A nanobody against CutA, edit by edit

We began with a 115-residue nanobody modelled against a helical face and neighboring loops of CutA, the divalent-cation tolerance protein of a Candidatus Saccharibacteria bacterium. All structures and binding outcomes here came from computation, not measurement.

The target sequence was: MRKLCYLTLTCDDSEKEVIANALLEKHLIVCAKFLPVNAMYWWQGSIANENEVMLFMESADDLFEEIERELKKIHSYDTFVLTQIAINNINEDARKWMEGELKTGEQ

The starting binder was: QVQLVESGGGLVQAGGSLRLSCAASGFDVSKAVMAWYRQAPGKEREWVAAITVKNDKTKYADSVKGRFTISRDNAKNTVYLQMNSLKPEDTAVYYCYVIWTGEYWGQGTQVTVSA

Backbone model:
């Protein structure tokens, strides 16, 4: 049974749809939800404060490296954070939907 | 309707330079990821360079870093690829590529680099 996951990624609001479209068009994710966030983080010795968008996405564990490679081509951040969160349980109909939409992994 | 028209290809000797242009219509180039891909005979289409939506960050494949420069002119709705220090292995059809509301490709322009 394929291991399904959530992926999280933050980006500027101006990029959210372009990033989602790039991943959806390649069937690397099934869904992207956009959550506006206010972020604080260390940057170059200071605490930065920025408005961002968190993409909350549904995918599979075996697609992570390909997703990272695609994001490296298009994401404006010097360092972006792509996080994989295991899905322990999902209802059967949602699993069938996700497995039917996602790109098949390498063998 | 999105249209991408590449120009500026041609024949050049190794060590030479070319500038490719991609004139876009049907969308604002500043709101999309603009990129260049290339395809050599018998090979898969490969990514060359991209320019991001935010802050015009430029990204390059390792094989072209330091030699190629992607840029964007928002007033002309046009993207460029400046190719310097060209090598025979740069010979390919070069395609303009856009990620916006979907994926869009230009028709391609031939670049041939002679030894």
């Amino acid at each position: 049974m394929r291991k399904l996951c959530y992926l999280t990624l933050t980006c500027d609001d101006s990029e959210k749809e372009v990033i989602a479209n790039a991943l959806l068009e390649k069937h690397l994710i099934v869904c992207a939800k956009f959550l506006p966030v206010n972020a604080m983080y260390w940057w170059q010795g200071s605490i930065a404060n920025e408005n961002e968008v968190m993409l909350f996405m549904e995918s599979a564990d075996d697609l992570f490296e390909e997703i990272e490679r695609e994001l490296k081509k298009i994401h404006s951040y010097d360092t972006f954070v792509l996080t994989q969160i295991a899905i322990n349980n999902i209802n059967e109909d949602a699993r069938k939907w996700m497995e039917g939409e996602l790109k098949t992994g390498e063998q | 309707q999105v249209q991408l028209v590449e120009s500026g290809g041609g024949l050049v000797q190794a060590g030479g330079s070319l500038r490719l242009s991609c004139a876009a219509s049907g969308f604002d180039v500043s709101k999309a990821v603009m990129a260049w891909y290339r395809q050599a005979p018998g090979k898969e289409r490969e990514w060359v360079a991209a320019i991001t939506v935010k802050n015009d960050k430029t990204k390059y494949a390792d094989s072209v870093k330091g030699r190629f420069t992607i840029s964007r002119d928002n007033a002309k709705n046009t993207v460029y690829l400046q190719m310097n220090s060209l090598k025979p292995e740069d010979t390919a059809v070069y395609y303009c590529y856009v990620i916006w509301t979907g994926e869009y490709w230009g028709q391609g322009t031939q670049v041939t680099v002679s030894a």

Numbering ran sequentially along each chain, without an antibody scheme. The binder's Val33 in CDR1 and Ile99 in CDR3 rested on a nonpolar patch formed by target Val18, Ala22 and Ile74. CDR2 faced the target loops carrying Asp12, Ser76 and Asp78, while framework Trp47 lay against target Lys73. Each candidate was made from, and compared with, the best binder so far, called the parent sequence.

We started with p.Lys54Arg + p.Thr101Asn + p.Glu103Val. Lys54 had formed a salt bridge with target Asp12, Thr101 had grazed target Asn21 and Glu25, and Glu103 had paired with target Lys26 while sitting near the like-charged Glu25. Predicted binding went up, and this became the parent sequence. Arg54 kept the bridge, Asn101 remained peripheral, and Val103 lay against Glu25 without the Lys26 pairing. Relief of charge repulsion may have helped, though no edit was isolated.

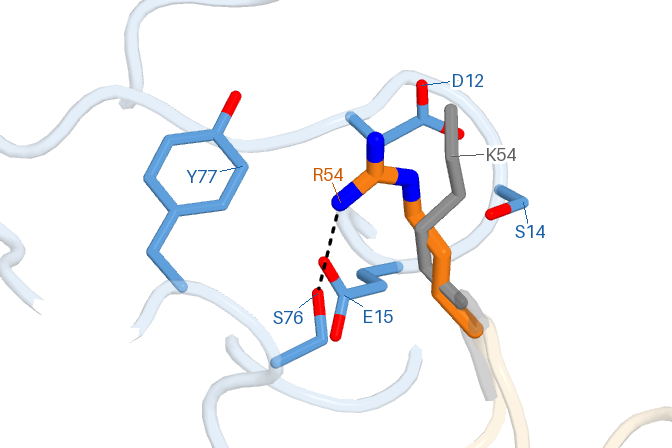
The p.Lys54Arg edit near target Asp12, Glu15 and Ser76, with the old side chain gray, the new one orange and target residues blue. Only one of the repeated predictions is pictured each time, with dashes for its possible hydrogen bonds; only those that persist from model to model count as bonds in the text.

Next came p.Lys31Gly + p.Trp100Phe. Lys31 had only brushed target Val18, and the backbone of Trp100 had hydrogen-bonded to target Asn21. The candidate behaved as a compromised binder in the prediction. Both contacts survived, so they did not explain the decline.

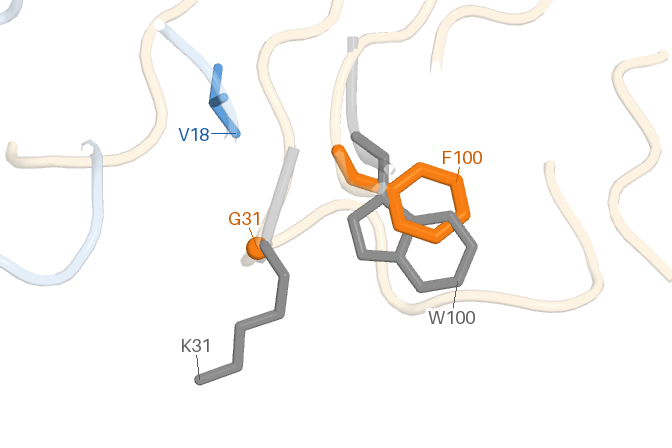
The p.Lys31Gly + p.Trp100Phe edits, with target Val18.

In p.Val53Pro + p.Lys57His + p.Trp100Pro, Val53 had touched target Val18, Lys57 had bonded to target Ser76 and Asp78, and Trp100 had held Asn21. The combination was predicted to be severely detrimental, and no reliable pose emerged. Prolines restrict the backbone and histidine is mostly uncharged, so distorted loops or a lost salt bridge could have been responsible.

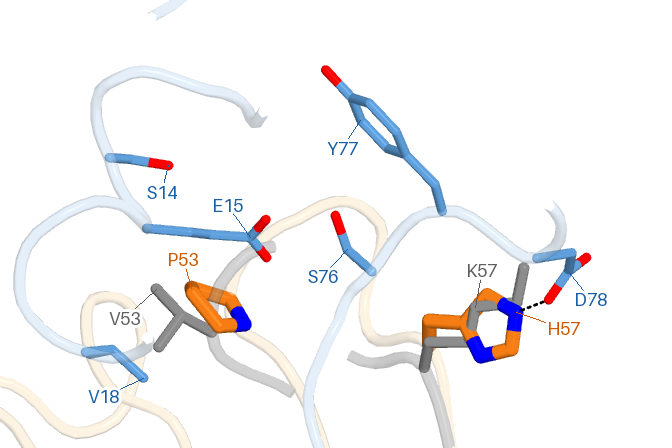
The p.Val53Pro and p.Lys57His edits near target Val18, Ser76 and Asp78.

The edit p.Thr52Ser changed a CDR2 residue nestled against target Ile74 and Ser76. The complex was expected to form less readily, and its geometry became uncertain. Serine keeps threonine's hydroxyl but lacks its methyl group, which probably supplied useful packing.

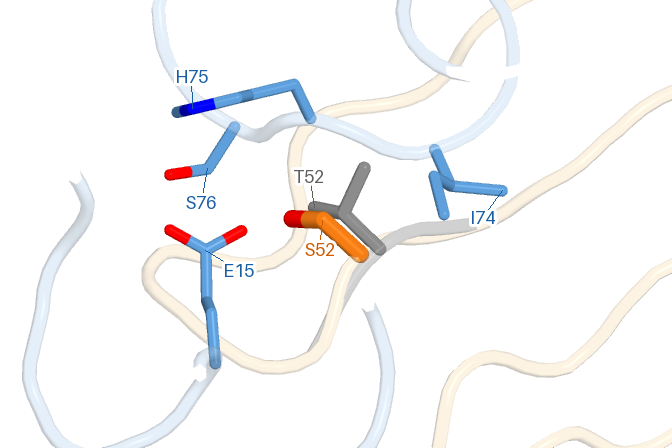
The p.Thr52Ser edit beside target Ile74 and Ser76.

With p.Ile99Trp, we came to a residue then touching target Val18, Asn21, Ala22 and Ile74. According to the prediction, this candidate bound far worse than the parent sequence. It could not be placed with confidence, perhaps because the indole ring was too bulky for that patch.

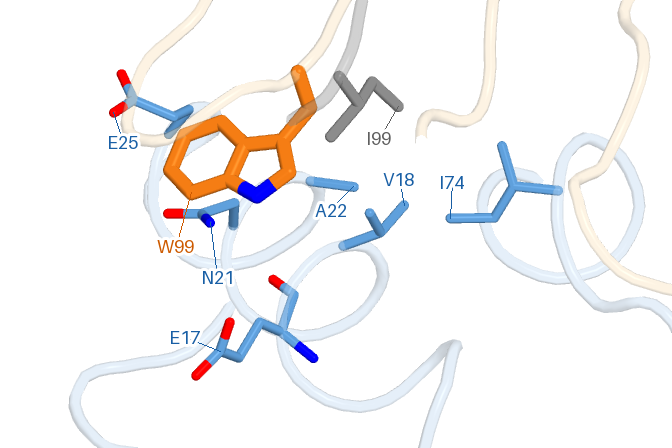
The p.Ile99Trp variant laid onto the earlier pose, near target Val18, Asn21, Ala22 and Ile74.

The edit p.Arg54Ile replaced a residue that lay against target Asp12, Glu15 and Ser76 and formed a salt bridge with Asp12. On its own, it appeared to disfavor modelled binding. Ile54 kept those neighbors, and both its backbone and binder Thr52 hydrogen-bonded to Ser76, but the bridge was gone. This acidic corner apparently preferred a positive charge.

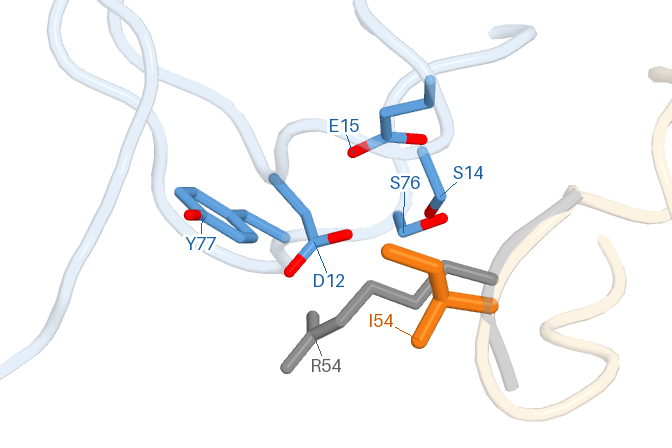
The p.Arg54Ile edit near target Asp12, Glu15 and Ser76.

Then came p.Val103Leu, where valine had rested against target Glu25. Computed binding rose, and the candidate became the parent sequence. Leu103 reached both Glu25 and target Lys26, although binder Ile99 lost touch with Asn21. The longer side chain probably covered more of the nonpolar stems of those charged residues.

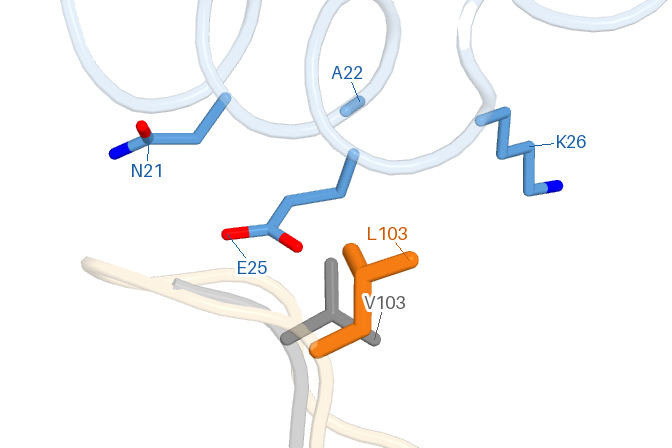
The p.Val103Leu edit beside target Glu25 and Lys26.

In p.Val33Ile + p.Trp100Ala + p.Asn101Asp, Val33 had sat on target Val18 and Ile74, Trp100 had bonded to Asn21, and Asn101 had skimmed Asn21 and Glu25. The candidate was modelled as a weaker binder. Its contacts were essentially unchanged, leaving the cause open, although a negative charge near target Glu25 was one suspect.

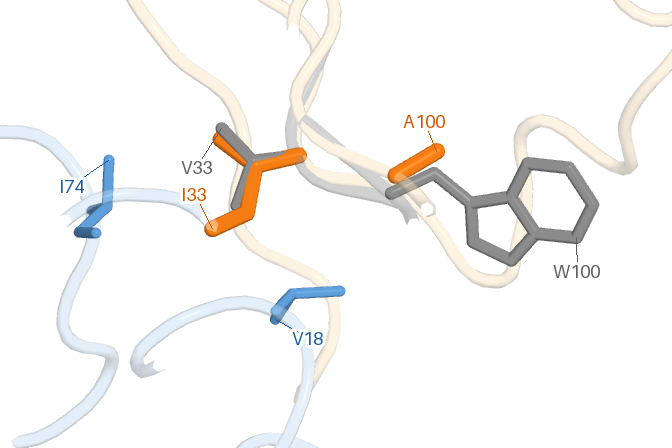
The p.Val33Ile and p.Trp100Ala edits, with target Val18 and Ile74.

The pair p.Ala50Tyr + p.Ile99Met altered an alanine that scarcely reached target Lys73 and the isoleucine on target Val18 and Ala22. It was predicted to be strongly detrimental, and gave no dependable pose. Either a crowding tyrosine or the reshaped residue 99 could have been the cause.

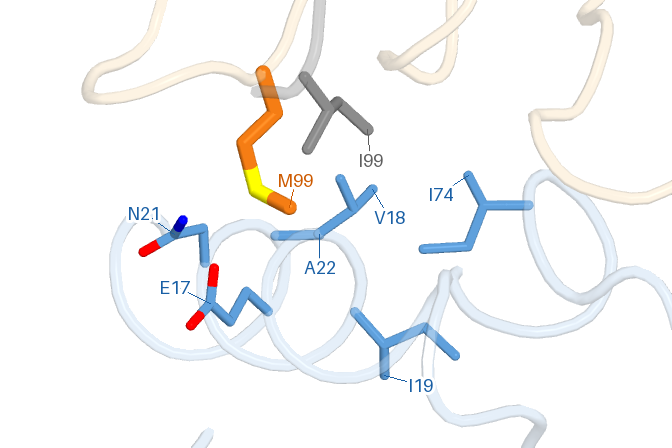
The p.Ile99Met edit, with the variant laid onto the earlier pose near target Val18, Ala22 and Ile74.

Tested alone, p.Ile99Met changed the same contact with target Val18 and Ala22. The complex was expected to form far less readily, again without a trustworthy pose. Methionine was thus enough to do the damage. Together with the tryptophan result, this suggested that the patch needed isoleucine's compact, branched shape as well as its hydrophobicity.

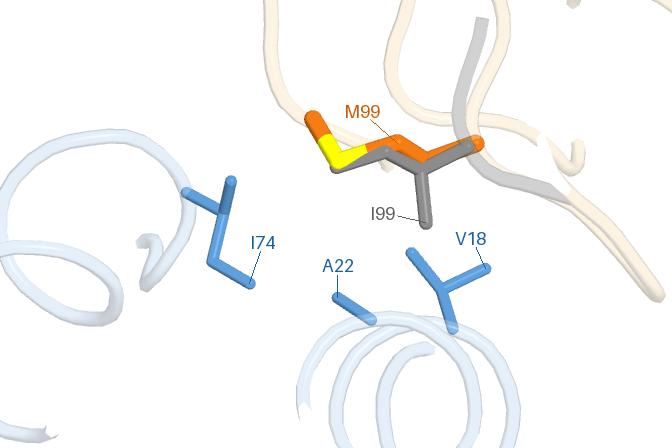
The p.Ile99Met edit near target Val18, Ala22 and Ile74.

For p.Val53Leu + p.Lys59Leu, Val53 had touched target Val18, while Lys59 had leaned on target Lys73 and hydrogen-bonded to the backbone of Lys72 and His75. The prediction had this candidate binding much worse than the parent sequence. Leu53 added contact with target Glu15, but Leu59 kept only the Lys73 packing, and binder Arg54 lost a hydrogen bond to Ser76. Leucine's side chain cannot donate hydrogen bonds, a plausible though unisolated cause.

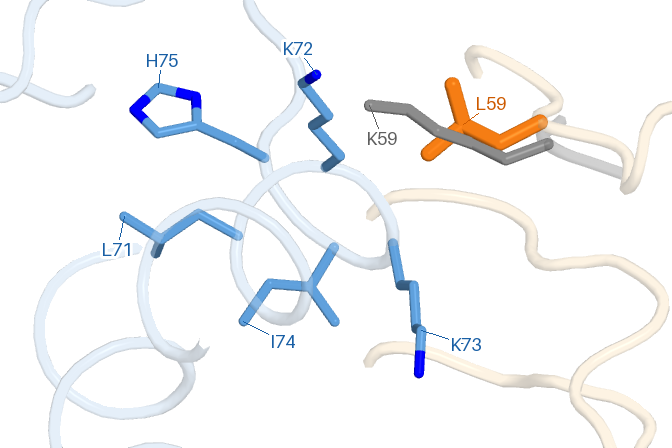
The p.Lys59Leu edit near target Lys72, Lys73 and His75.

In p.Val53Ile + p.Arg54Gln, the valine had rested on target Val18, and the arginine had engaged target Asp12, Glu15 and Ser76. Together, the edits appeared to disfavor computed binding strongly. Ile53 also reached Glu15, while Gln54 touched Asp12 without a salt bridge and bonded to Ser76 through its backbone. Ser76 gained a hydrogen bond from binder Thr52 but lost one from Lys57. The missing charge probably mattered again, and extra bulk at 53 may have added to the cost.

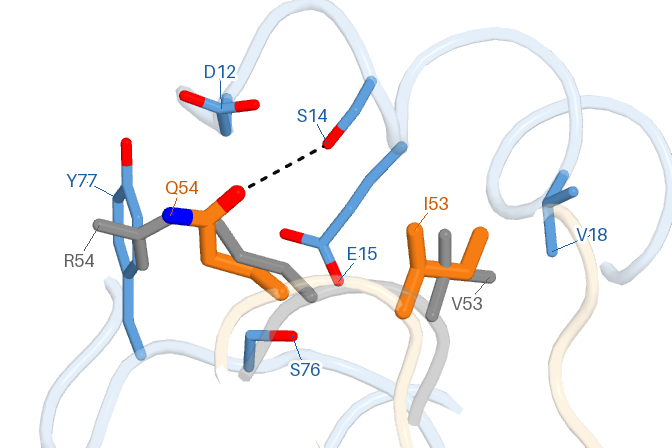
The p.Val53Ile + p.Arg54Gln edits near target Asp12, Glu15, Val18 and Ser76.

The edit p.Asn101Gly removed a side chain that had hardly met target Asn21 and Glu25. Predicted binding went down. Gly101 stayed just as peripheral, and binder Ile99 even gained contact with target Ile74. The contacts offered no explanation, though glycine may have loosened CDR3.

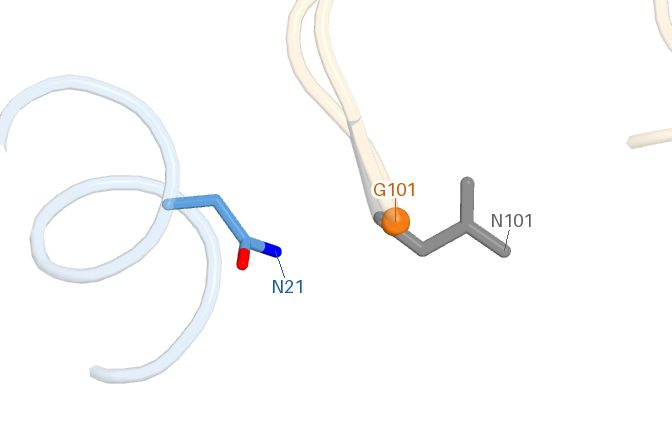
The p.Asn101Gly edit near target Asn21.

The pair p.Arg54Lys + p.Leu103Val restored earlier residues where arginine had bonded to target Asp12 and Ser76 and leucine had covered target Glu25 and Lys26. This candidate behaved as a poorer binder in the model. Lys54 kept the salt bridge but not the Ser76 hydrogen bond, and Val103 fell short of Lys26, while binder Val53 and Ile99 gained some packing. Valine had already trailed leucine, so lysine's share was unclear.

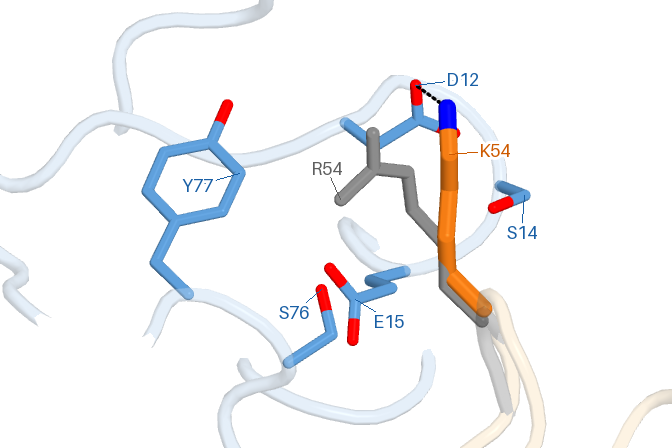
The p.Arg54Lys edit near target Asp12, Glu15 and Ser76.

In p.Thr52Arg + p.Trp100Tyr + p.Leu103Thr, the original residues had met the target at Ile74 and Ser76, at Asn21, and at Glu25 and Lys26, respectively. The set was predicted to be highly detrimental, and no convincing pose was found. Arginine may not have fitted in threonine's place, but the other edits could have contributed.

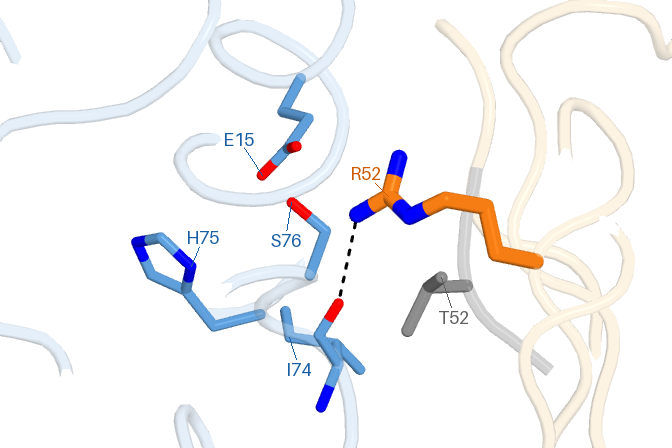
The p.Thr52Arg edit near target Ile74 and Ser76.

With p.Gly102Ser + p.Leu103Thr, we changed a glycine at the fringe of target Asn21 and Glu25, and the leucine across Glu25 and Lys26. The complex was expected to form less readily. Ser102 gained a hydrogen bond to Glu25, but Thr103 no longer reached Lys26. The new bond may not have repaid the lost packing or glycine's backbone freedom.

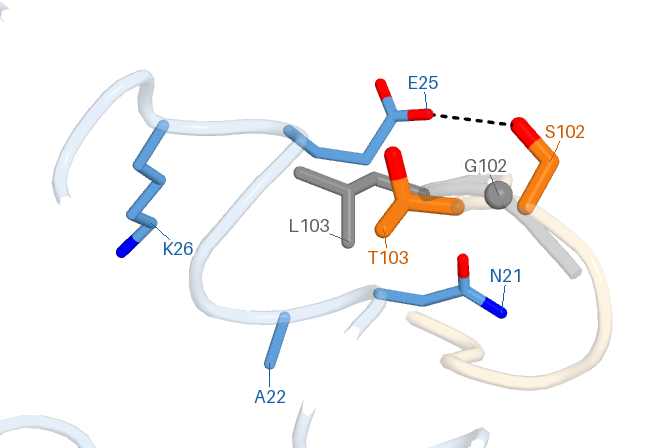
The p.Gly102Ser + p.Leu103Thr edits near target Asn21, Glu25 and Lys26.

In p.Val29Ile + p.Lys59Arg, Val29 had made no lasting target contact, while Lys59 had touched target Lys73 and bonded to the backbone of Lys72 and His75. According to the prediction, this candidate bound better than the parent sequence, and it was carried forward. Ile29 still made no steady contact. Arg59 stayed on Lys73, hydrogen-bonded to the backbone of target His75, Ser76 and Tyr77, and formed a salt bridge with Asp78, although binder Lys57 lost its bond to Ser76. Arginine's broad, charged head offered a likely explanation, but an indirect effect of Ile29 was not excluded.

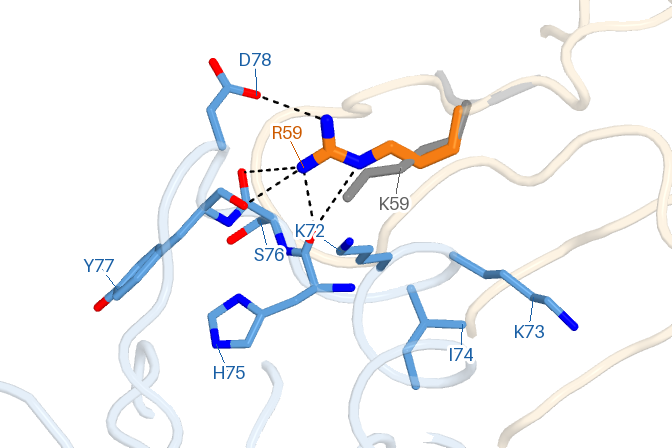
The p.Lys59Arg edit near target Lys73, His75, Ser76, Tyr77 and Asp78.

That candidate was the best overall, differing from the start by p.Val29Ile + p.Lys54Arg + p.Lys59Arg + p.Thr101Asn + p.Glu103Leu. Its predicted binding was far better than the starting design's, with moderate confidence in the interface.

The final binder was: QVQLVESGGGLVQAGGSLRLSCAASGFDISKAVMAWYRQAPGKEREWVAAITVRNDKTRYADSVKGRFTISRDNAKNTVYLQMNSLKPEDTAVYYCYVIWNGLYWGQGTQVTVSA

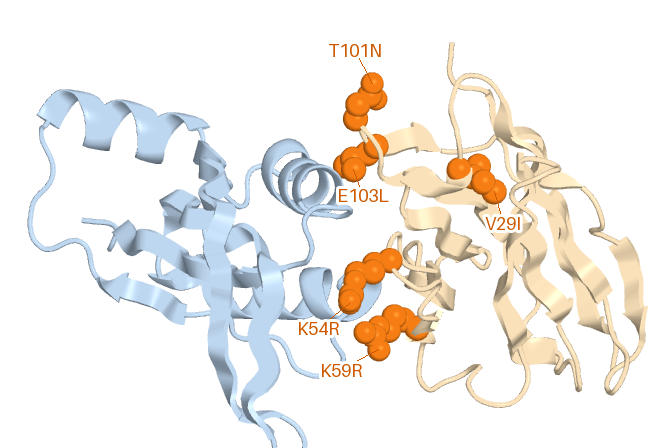
The whole final complex, with the target pale blue, the binder pale orange and side chains that differ from the start as orange spheres.

So what did this target want? The predictions favored compact, branched binder residues around target Val18, Ala22 and Ile74, above all Ile99 and also Thr52, with Val33 and Val53 retained alongside. They favored positive charge in CDR2, with Arg54 facing target Asp12, and Lys57 and Arg59 facing Asp78, the latter also bonding to the target loop's backbone. At binder position 103, they preferred a leucine long enough to span target Glu25 and Lys26. The best design also kept Trp47 on target Lys73 and Trp100 with its backbone bond to Asn21, although neither was tested alone.

The predictions argued against bulky or flexible replacements at binder position 99, serine at 52, a neutral side chain at 54 and glycine at 101. Less certainly, because other edits came with them, they discouraged loop prolines, larger residues at 52 and 53, leucine at 59 and an acidic side chain beside target Glu25.